The target was an ABM domain-containing protein from an Actinomycetes bacterium.

Target sequence: MESFYLIATIKPRHDKVVEAKEALRTLVAATKAEPGCEVYDLVFGTGGFEGAGSMDAGDWLMIERWASRVAWDAHMESAHVKHLSSIQKDFLREPSQLRFYTVN

Starting nanobody, numbered sequentially along the chain: QVQLQESGGGLVQAGGSLRLSCAASGRTFSYFYMGWFRQAPGKEREFVATISPTGRSTYYTDSVKGRFTISRDNAKNTVYLQMNSLKPDDTAVYYCAATQGYFAPADDEAWIHYWGQGTQVTVSS

Computed backbone of the complex, before any changes:
Amino acid sequence: MESFYLIATIKPRHDKVVEAKEALRTLVAATKAEPGCEVYDLVFGTGGFEGAGSMDAGDWLMIERWASRVAWDAHMESAHVKHLSSIQKDFLREPSQLRFYTVN
Amino acid sequence: QVQLQESGGGLVQAGGSLRLSCAASGRTFSYFYMGWFRQAPGKEREFVATISPTGRSTYYTDSVKGRFTISRDNAKNTVYLQMNSLKPDDTAVYYCAATQGYFAPADDEAWIHYWGQGTQVTVSS
């Protein structure tokens, strides 16, 4: 089974940034302990660097690498993902969009 | 782009059964939460059921628990809704739904990325 990268958009409600960061930090900590989780970083837009490209302020990404599809499937069935899913509307304004990448 | 097409709707007497199918086109069906929503005449579209990408987790609205079963076949890019013990209150247009995200679609249609065209289910008394 091949390793892969996954990039997820995360769009916090503008008035719930603190709540969103706290919930996602808890998710990150639990996810990093999972078998097959190689990278799981919550990253924030910097506004760019003097003409370099940038993300919109207030939009975030989760940068992920998984050892296999089986590991990611287990992650998607985990208690910490299900918990975040049950509370996400409290602090996110729309669901994440996922983009998957392979590595040569 | 994902295109969704429902089938299997029809007229059935109360107490009867129907099985809805939703065929998906696209390369990444197995990454999607799939689900069913329904809309009765004069009412808002409401959540019925959703199933995780692996098929191992399912979620149902209370009014259909124990009567409806959602399932999927990732080899065929198809999701199913088995509807048993049908009631007149189940009469609606049923919509297949798909979202590609970390978080299962709950009960909010605004969180759905793709919709089917709908299939009519009519339950006579």
């Amino acid at each position: 089974m091949e390793s892969f990268y996954l990039i997820a958009t995360i769009k916090p409600r503008h008035d719930k940034v603190v709540e969103a960061k706290e919930a996602l930090r808890t998710l990150v900590a639990a996810t990093k302990a999972e078998p097959g989780c190689e990278v799981y970083d919550l990253v924030f837009g910097t506004g760019g660097f003097e003409g370099a490209g940038s993300m919109d302020a207030g939009d975030w990404l989760m940068i992920e690498r998984w050892a296999s599809r089986v590991a990611w499937d287990a992650h998607m069935e985990s208690a910490h993902v299900k918990h975040l899913s049950s509370i996400q509307k409290d602090f996110l304004r729309e669901p994440s969009q996922l983009r998957f990448y392979t590595v040569n | 782009q994902v295109q969704l097409q429902e089938s299997g709707g029809g007229l059935v007497q109360a107490g009867g059964s129907l099985r809805l199918s939703c065929a998906a086109s696209g390369r990444t069906f197995s990454y999607f939460y799939m689900g069913w929503f329904r809309q009765a005449p004069g009412k808002e579209r409401e959540f019925v059921a959703t199933i995780s990408p692996t098929g191992r987790s399912t979620y149902y609205t209370d009014s259909v628990k124990g009567r409806f079963t959602i399932s999927r076949d990732n080899a065929k890019n198809t999701v199913y809704l088995q509807m048993n013990s049908l009631k007149p209150d189940d009469t609606a247009v049923y919509y297949c739904a798909a979202t590609q995200g970390y978080f299962a679609p709950a009960d909010d249609e605004a969180w759905i990325h793709y919709w089917g065209q709908g299939t009519q289910v009519t339950v006579s008394s």

All structures and effects on binding described here were computed, and none has been tested by experiment.

The S30G mutation in the nanobody's CDR1 left predicted binding essentially unchanged. S30 had formed hydrogen bonds to target R69 through both its side chain and its backbone, and glycine kept the backbone bond. The serine hydroxyl therefore seemed to contribute little, and the starting design remained the reference.

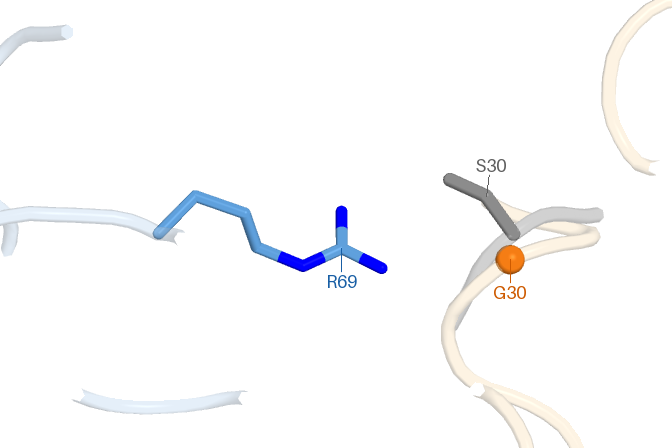
The S30G site beside target R69, with the old side chain in gray, the new one in orange and target residues in blue. Throughout, dashed lines are the polar contacts of just the one model drawn; the discussion ignores those that don't recur across predictions.

T54H, in CDR2, was expected to hurt binding. Threonine had rested against D73 and hydrogen-bonded to E77, acidic residues one turn apart on a target helix. With histidine the complex could not be modeled reliably, so the new contacts were unknown. An imidazole ring may have been too large for a site that a short hydroxyl side chain could reach. The mutation was dropped.

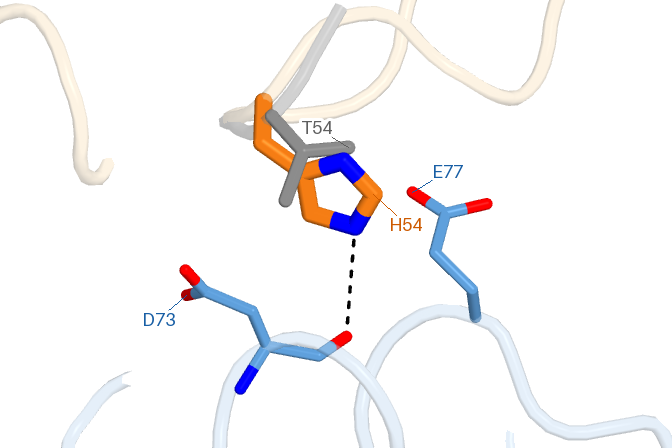
The T54H mutation with target D73 and E77.

Predicted binding was weaker with S57G, also in CDR2. The serine had hydrogen-bonded to target E77 and K82, an arrangement suited to a hydroxyl, which can both donate and accept. The glycine variant gave no dependable binding geometry. Loss of that polar bridge was a plausible cause, although a more flexible loop could also have contributed. Serine was retained.

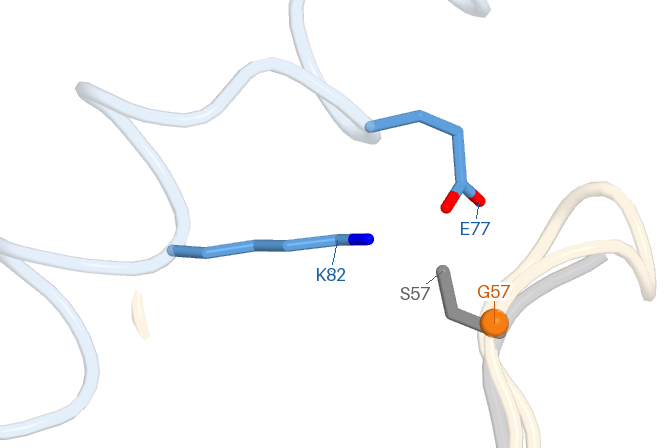
The S57G mutation with target E77 and K82.

Y102F, in CDR3, made little difference to predicted binding. The tyrosine had lain among target A8, Y40, E64, H75, M76 and L98, with a hydrogen bond to E64. Phenylalanine lacked that bond and was modeled against target I10 instead. The contacts changed far more than the outcome did, which suggested that an aromatic ring could be accommodated in more than one way. The reference kept its tyrosine.

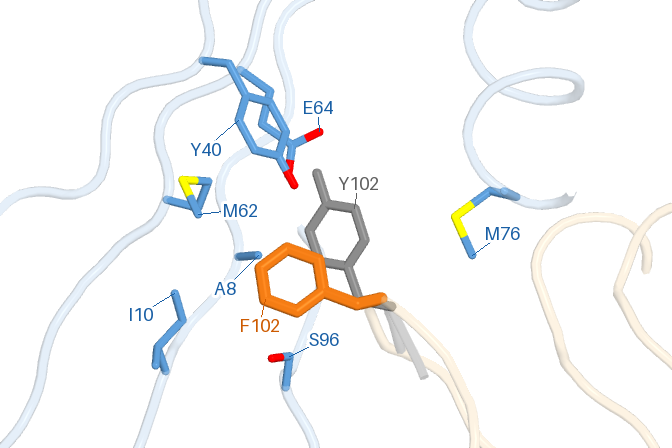
The Y102F mutation with target A8, I10, Y40, M62, E64, M76 and S96.

At the next CDR3 position, F103M was predicted to be about neutral. Phenylalanine had contacted target L84, S85, Q88 and L92, whereas methionine only grazed S85 and Q88. The neighboring nanobody residue Y102 also moved, leaving target Y40, E64 and L98 and meeting V81. Since so much packing could be given up without an evident penalty, the F103 ring appeared dispensable. The variant was not adopted.

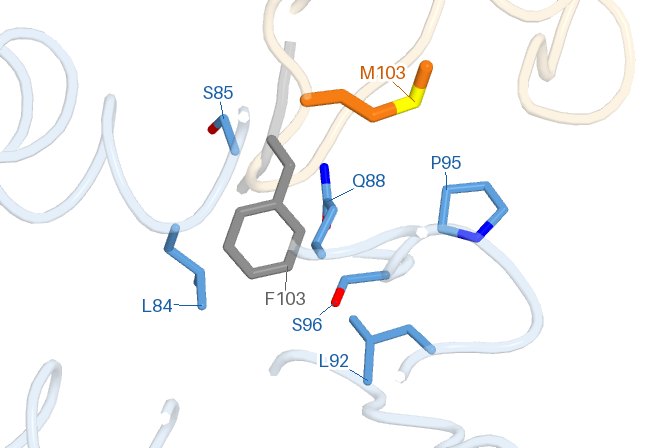
The F103M mutation with target L84, S85, Q88, L92, P95 and S96.

With F103N, predicted binding was stronger. Asparagine replaced the ring's packing with a hydrogen bond to target Q88. Nanobody Y102 exchanged its packing against target Y40 and E64 for contact with V81, and its backbone gained hydrogen bonds to S85 and Q88. A salt bridge from nanobody D107 to target K89 was lost.

Methionine had also removed the ring, without benefit, so the gain probably came from the small, neutral amide and the way it let the loop's backbone meet the polar side chains of this helix. The variant became the reference.

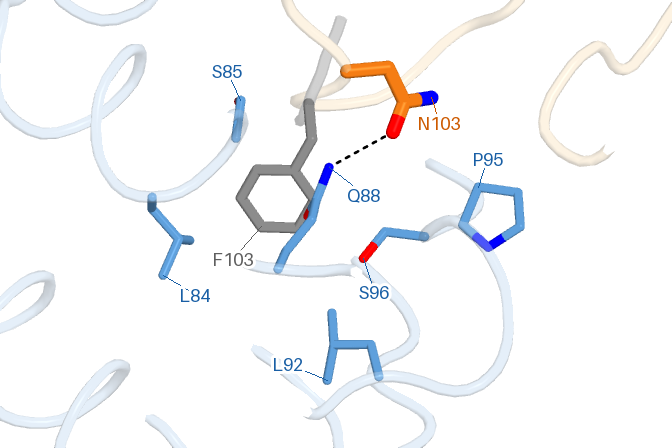
The F103N mutation with target L84, S85, Q88, L92, P95 and S96.

Y31T, in CDR1, was expected to help. Tyrosine had lain against target R69, W72 and F100, and the smaller threonine still reached the aromatic W72 and F100. Farther away, nanobody Y102 gained packing against target L27 and L84 and traded its hydrogen bond to E64 for one to Y40. The local contacts alone did not explain the improvement, but removing bulk from CDR1 may have let CDR3 seat better. The new reference carried Y31T+F103N.

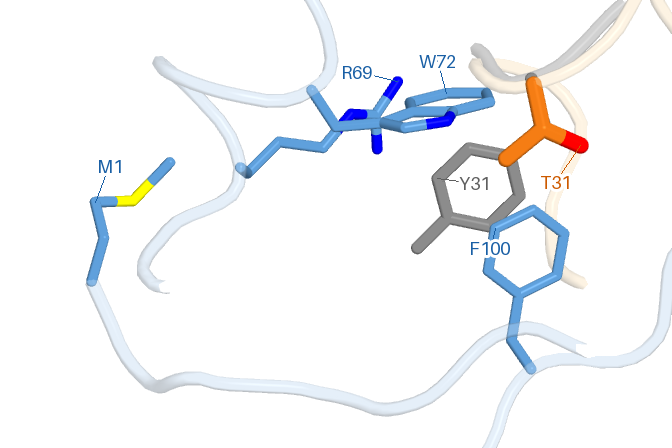
The Y31T mutation with target M1, R69, W72 and F100.

In this background, Y102F had no appreciable effect on predicted binding. The tyrosine now hydrogen-bonded to target Y40 and H75 and lay against L27, H75, M76, V81 and L84. Phenylalanine lost those side-chain bonds and the H75 contact, but kept the nonpolar neighbors, added contact with S85 and preserved the backbone bonds to S85 and Q88. The ring thus seemed to matter more than its hydroxyl. The reference was unchanged.

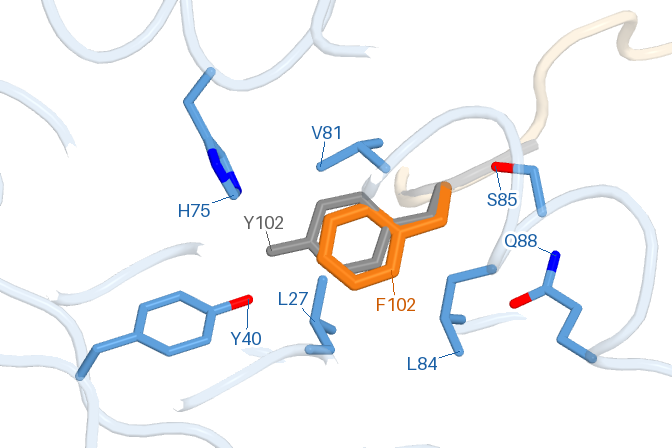
The Y102F mutation with target L27, Y40, H75, V81, L84, S85 and Q88.

Predicted binding was much weaker with G101D, in CDR3. Glycine had made only glancing contact with target M76, S96 and L98, and the aspartate variant yielded no trustworthy complex. Sparse contacts need not mean spare room: a side chain here might have collided with the target or disturbed the loop immediately before nanobody Y102. Glycine stayed.

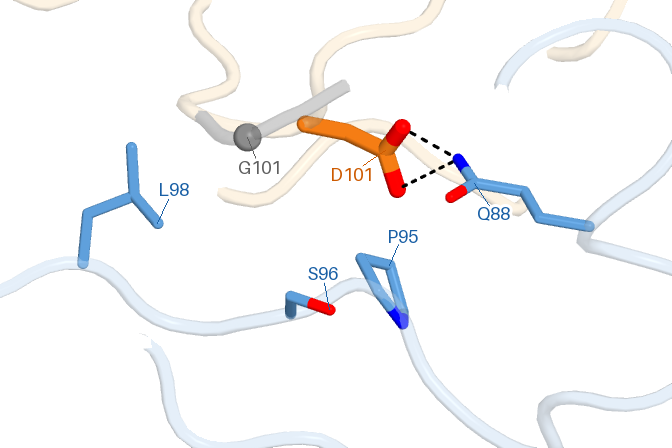
The G101D mutation with target Q88, P95, S96 and L98.

T54W was expected to hurt binding severely. In the reference, threonine fitted against target D73 and E77 and hydrogen-bonded to the latter. Tryptophan, like histidine before it, left the nanobody without a reliable placement. The two results suggested that this acidic helix face had little room for a ring at position 54, even one able to donate a hydrogen bond. The variant was set aside.

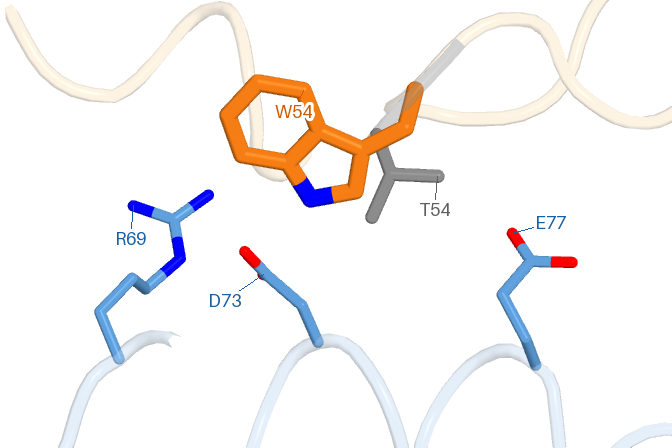
The T54W mutation with target R69, D73 and E77.

G101N made predicted binding far weaker. No credible model showed what replaced the glycine's light contact with target M76, S96 and L98. Asparagine is close to aspartate in size but uncharged, so negative charge alone could not account for both results. More likely, the position needed either the absence of a side chain or the backbone angles that glycine permits. The reference again kept G101.

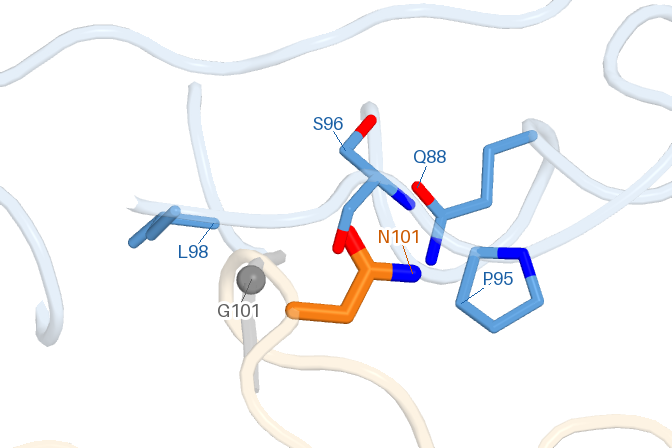
The G101N mutation with target Q88, P95, S96 and L98.

With N103K, predicted binding fell to a much weaker level. The backbone hydrogen bond from N103 to target S85 disappeared, and the lysine placed its positive charge near target K89. Nanobody Y102 regained a hydrogen bond to target E64 but lost its contacts with H75 and M76. Uncharged residues of quite different shapes had been tolerated at 103, making electrostatic repulsion a reasonable explanation, perhaps compounded by the shift of Y102. Asparagine was kept.

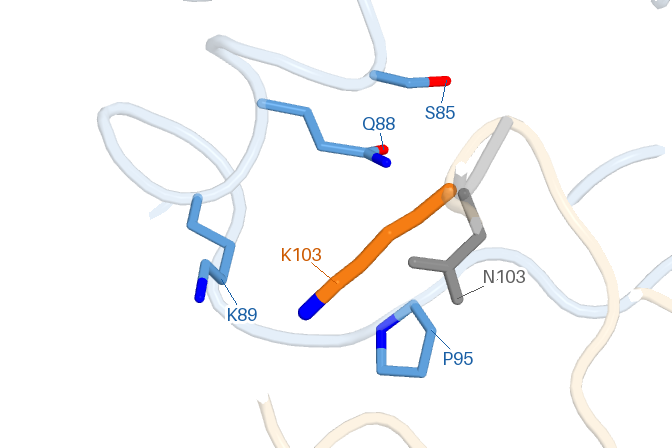
The N103K mutation with target S85, Q88, K89 and P95.

T54S gave stronger predicted binding. Serine preserved the contact with target D73 and the hydrogen bond to E77, giving up only threonine's packing against E77. No new interaction appeared to explain the gain. Removing the methyl group may have eased the hydroxyl's approach to the carboxylate, a reading consistent with the penalties for histidine and tryptophan. The reference became Y31T+T54S+F103N.

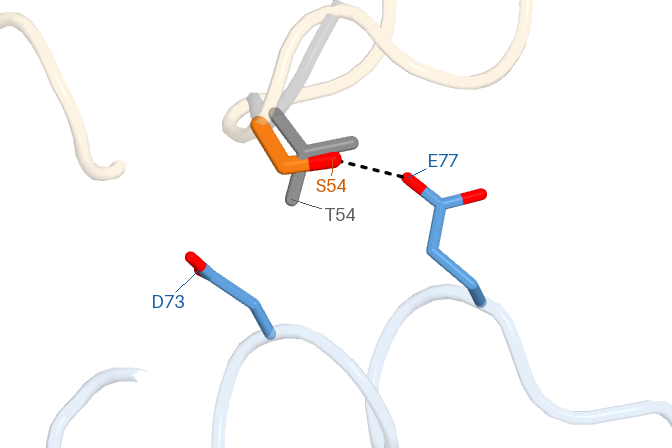
The T54S mutation with target D73 and E77.

Y102V was expected to do major harm to binding. Valine maintained the backbone bonds to target S85 and Q88 and still touched M76, V81 and L84, but it no longer reached L27, Y40 or H75. Phenylalanine had shown that the tyrosine's side-chain hydrogen bonds could be spared, so the likelier problem was a pocket left underfilled by a short, branched residue. Nonpolar character alone did not seem sufficient, and the mutation was discarded.

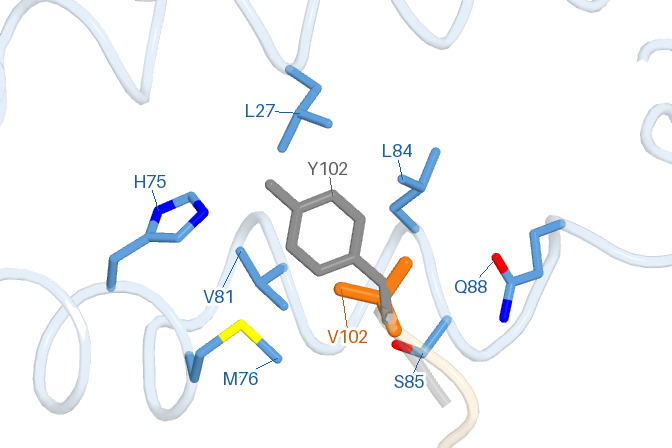
The Y102V mutation with target L27, H75, M76, V81, L84, S85 and Q88.

Predicted binding stayed about the same with R56K, in CDR2. Arginine and lysine each lay against target E77 without forming a salt bridge. Both offer a long, flexible chain ending in a positive charge, and the site apparently had no particular need for the guanidinium group. Arginine remained in the reference.

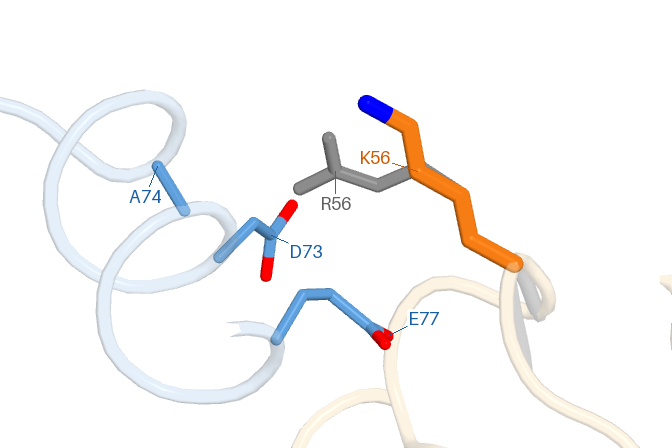
The R56K mutation with target D73, A74 and E77.

For S57Y, predicted binding was far weaker. Tyrosine leaned on target E77 but lost the serine's hydrogen bonds to E77 and K82. Other contacts went too: nanobody Y33 with target M76, S54 with target D73, and the N103 backbone with target S85. A new salt bridge from nanobody R56 to E77 did not compensate. The ring probably held its hydroxyl too far from the backbone and displaced the surrounding interface. The variant was not carried forward.

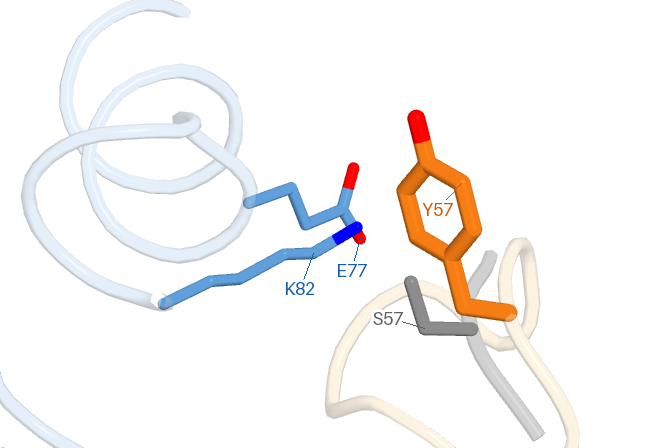
The S57Y mutation with target E77 and K82.

Y102F, introduced into the reference that now contained S54, was again close to neutral for predicted binding. Phenylalanine retained all of the tyrosine's packing partners and backbone bonds, and added contact with target S85. The hydrogen bonds to target Y40 and H75 were lost, as was the one from nanobody N103 to target Q88. Similar outcomes in three backgrounds supported the view that the hydroxyl was optional, though removing it offered no advantage. Tyrosine stayed.

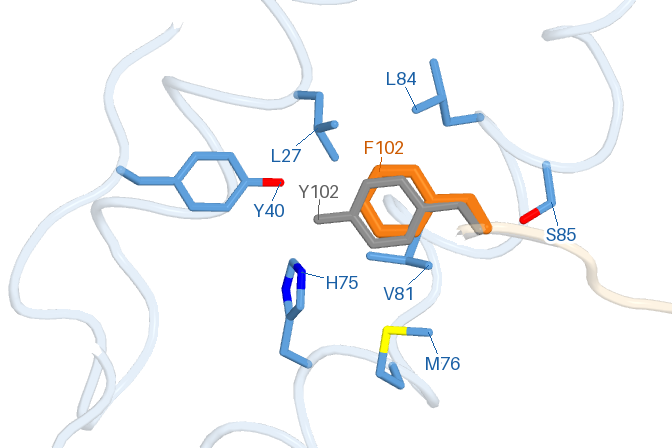
The Y102F mutation with target L27, Y40, H75, M76, V81, L84 and S85.

S57H was expected to hurt binding greatly. Histidine touched target E77 but reproduced neither the hydrogen bond to E77 nor that to K82. As with tyrosine, nanobody R56 gained a salt bridge to E77 while Y33 and S54 lost their packing against target M76 and D73. Nanobody S52 also lost its bond to E77. Taken with the glycine result, this pointed to a need for a polar side chain that was also small. The reference kept S57.

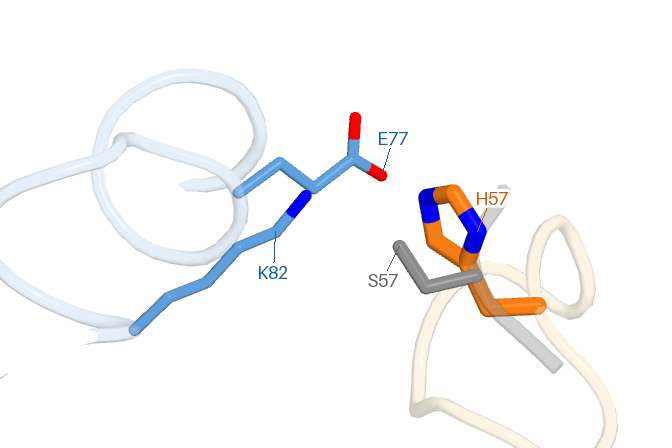
The S57H mutation with target E77 and K82.

Y102K led to much weaker predicted binding. Lysine was modeled with the same packing partners and hydrogen bonds as tyrosine, plus a salt bridge to target E64. Nanobody A104 gained a backbone bond to target S85, while nanobody H113 lost its bond to the backbone of target S96. These contacts did not account for so large a penalty. Burying a charge among target L27, M76, V81 and L84 may have cost more than the salt bridge returned, and a flexible chain may have filled the pocket less well than a ring. The mutation was rejected.

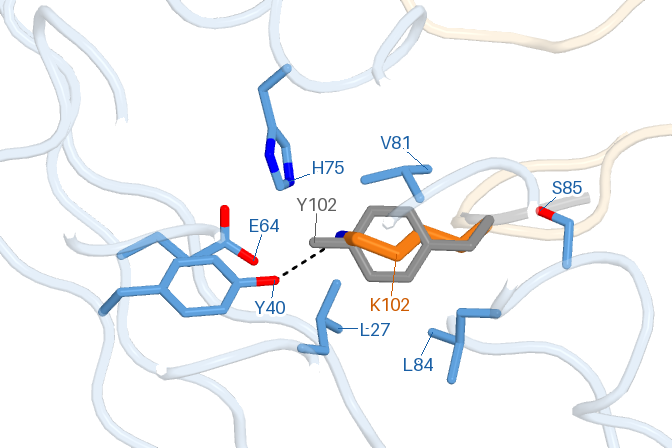
The Y102K mutation with target L27, Y40, E64, H75, V81, L84 and S85.

The best design overall was Y31T+T54S+F103N. Its interface was modeled with confidence, and its predicted binding was much stronger than that of the starting nanobody.

Final sequence: QVQLQESGGGLVQAGGSLRLSCAASGRTFSTFYMGWFRQAPGKEREFVATISPSGRSTYYTDSVKGRFTISRDNAKNTVYLQMNSLKPDDTAVYYCAATQGYNAPADDEAWIHYWGQGTQVTVSS

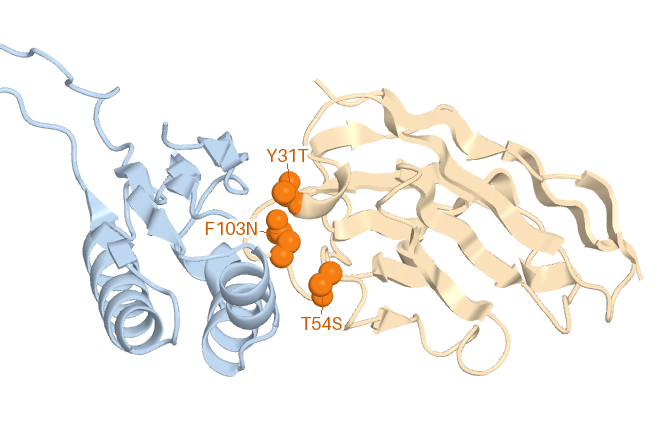
The final complex, with the target in pale blue, the nanobody in pale orange and the side chains that differ from the start as orange spheres.

For this target, the predictions favored an aromatic residue at nanobody position 102, either tyrosine or phenylalanine, in the pocket lined by target L27, H75, M76, V81 and L84. They favored glycine just before it and a small, neutral asparagine just after it, with the loop hydrogen-bonding to target S85 and Q88. In CDR2, serines at 54 and 57 best suited the polar patch of target D73, E77 and K82. In CDR1, threonine at 31 was preferred to tyrosine against target W72 and F100. Position 30 tolerated glycine, and position 56 accepted lysine as readily as arginine.

The modeled interface also included nanobody Y33 against target M76, S52 bonded to target E77, Q100 at target L98, D108 paired with target K89, and W111 and H113 around target P95. These positions were never mutated, so their preferences remained unknown. The predictions argued against rings at 54 or 57, glycine at 57, added side chains at 101, a short or charged residue at 102, and a positive charge at 103 beside target K89.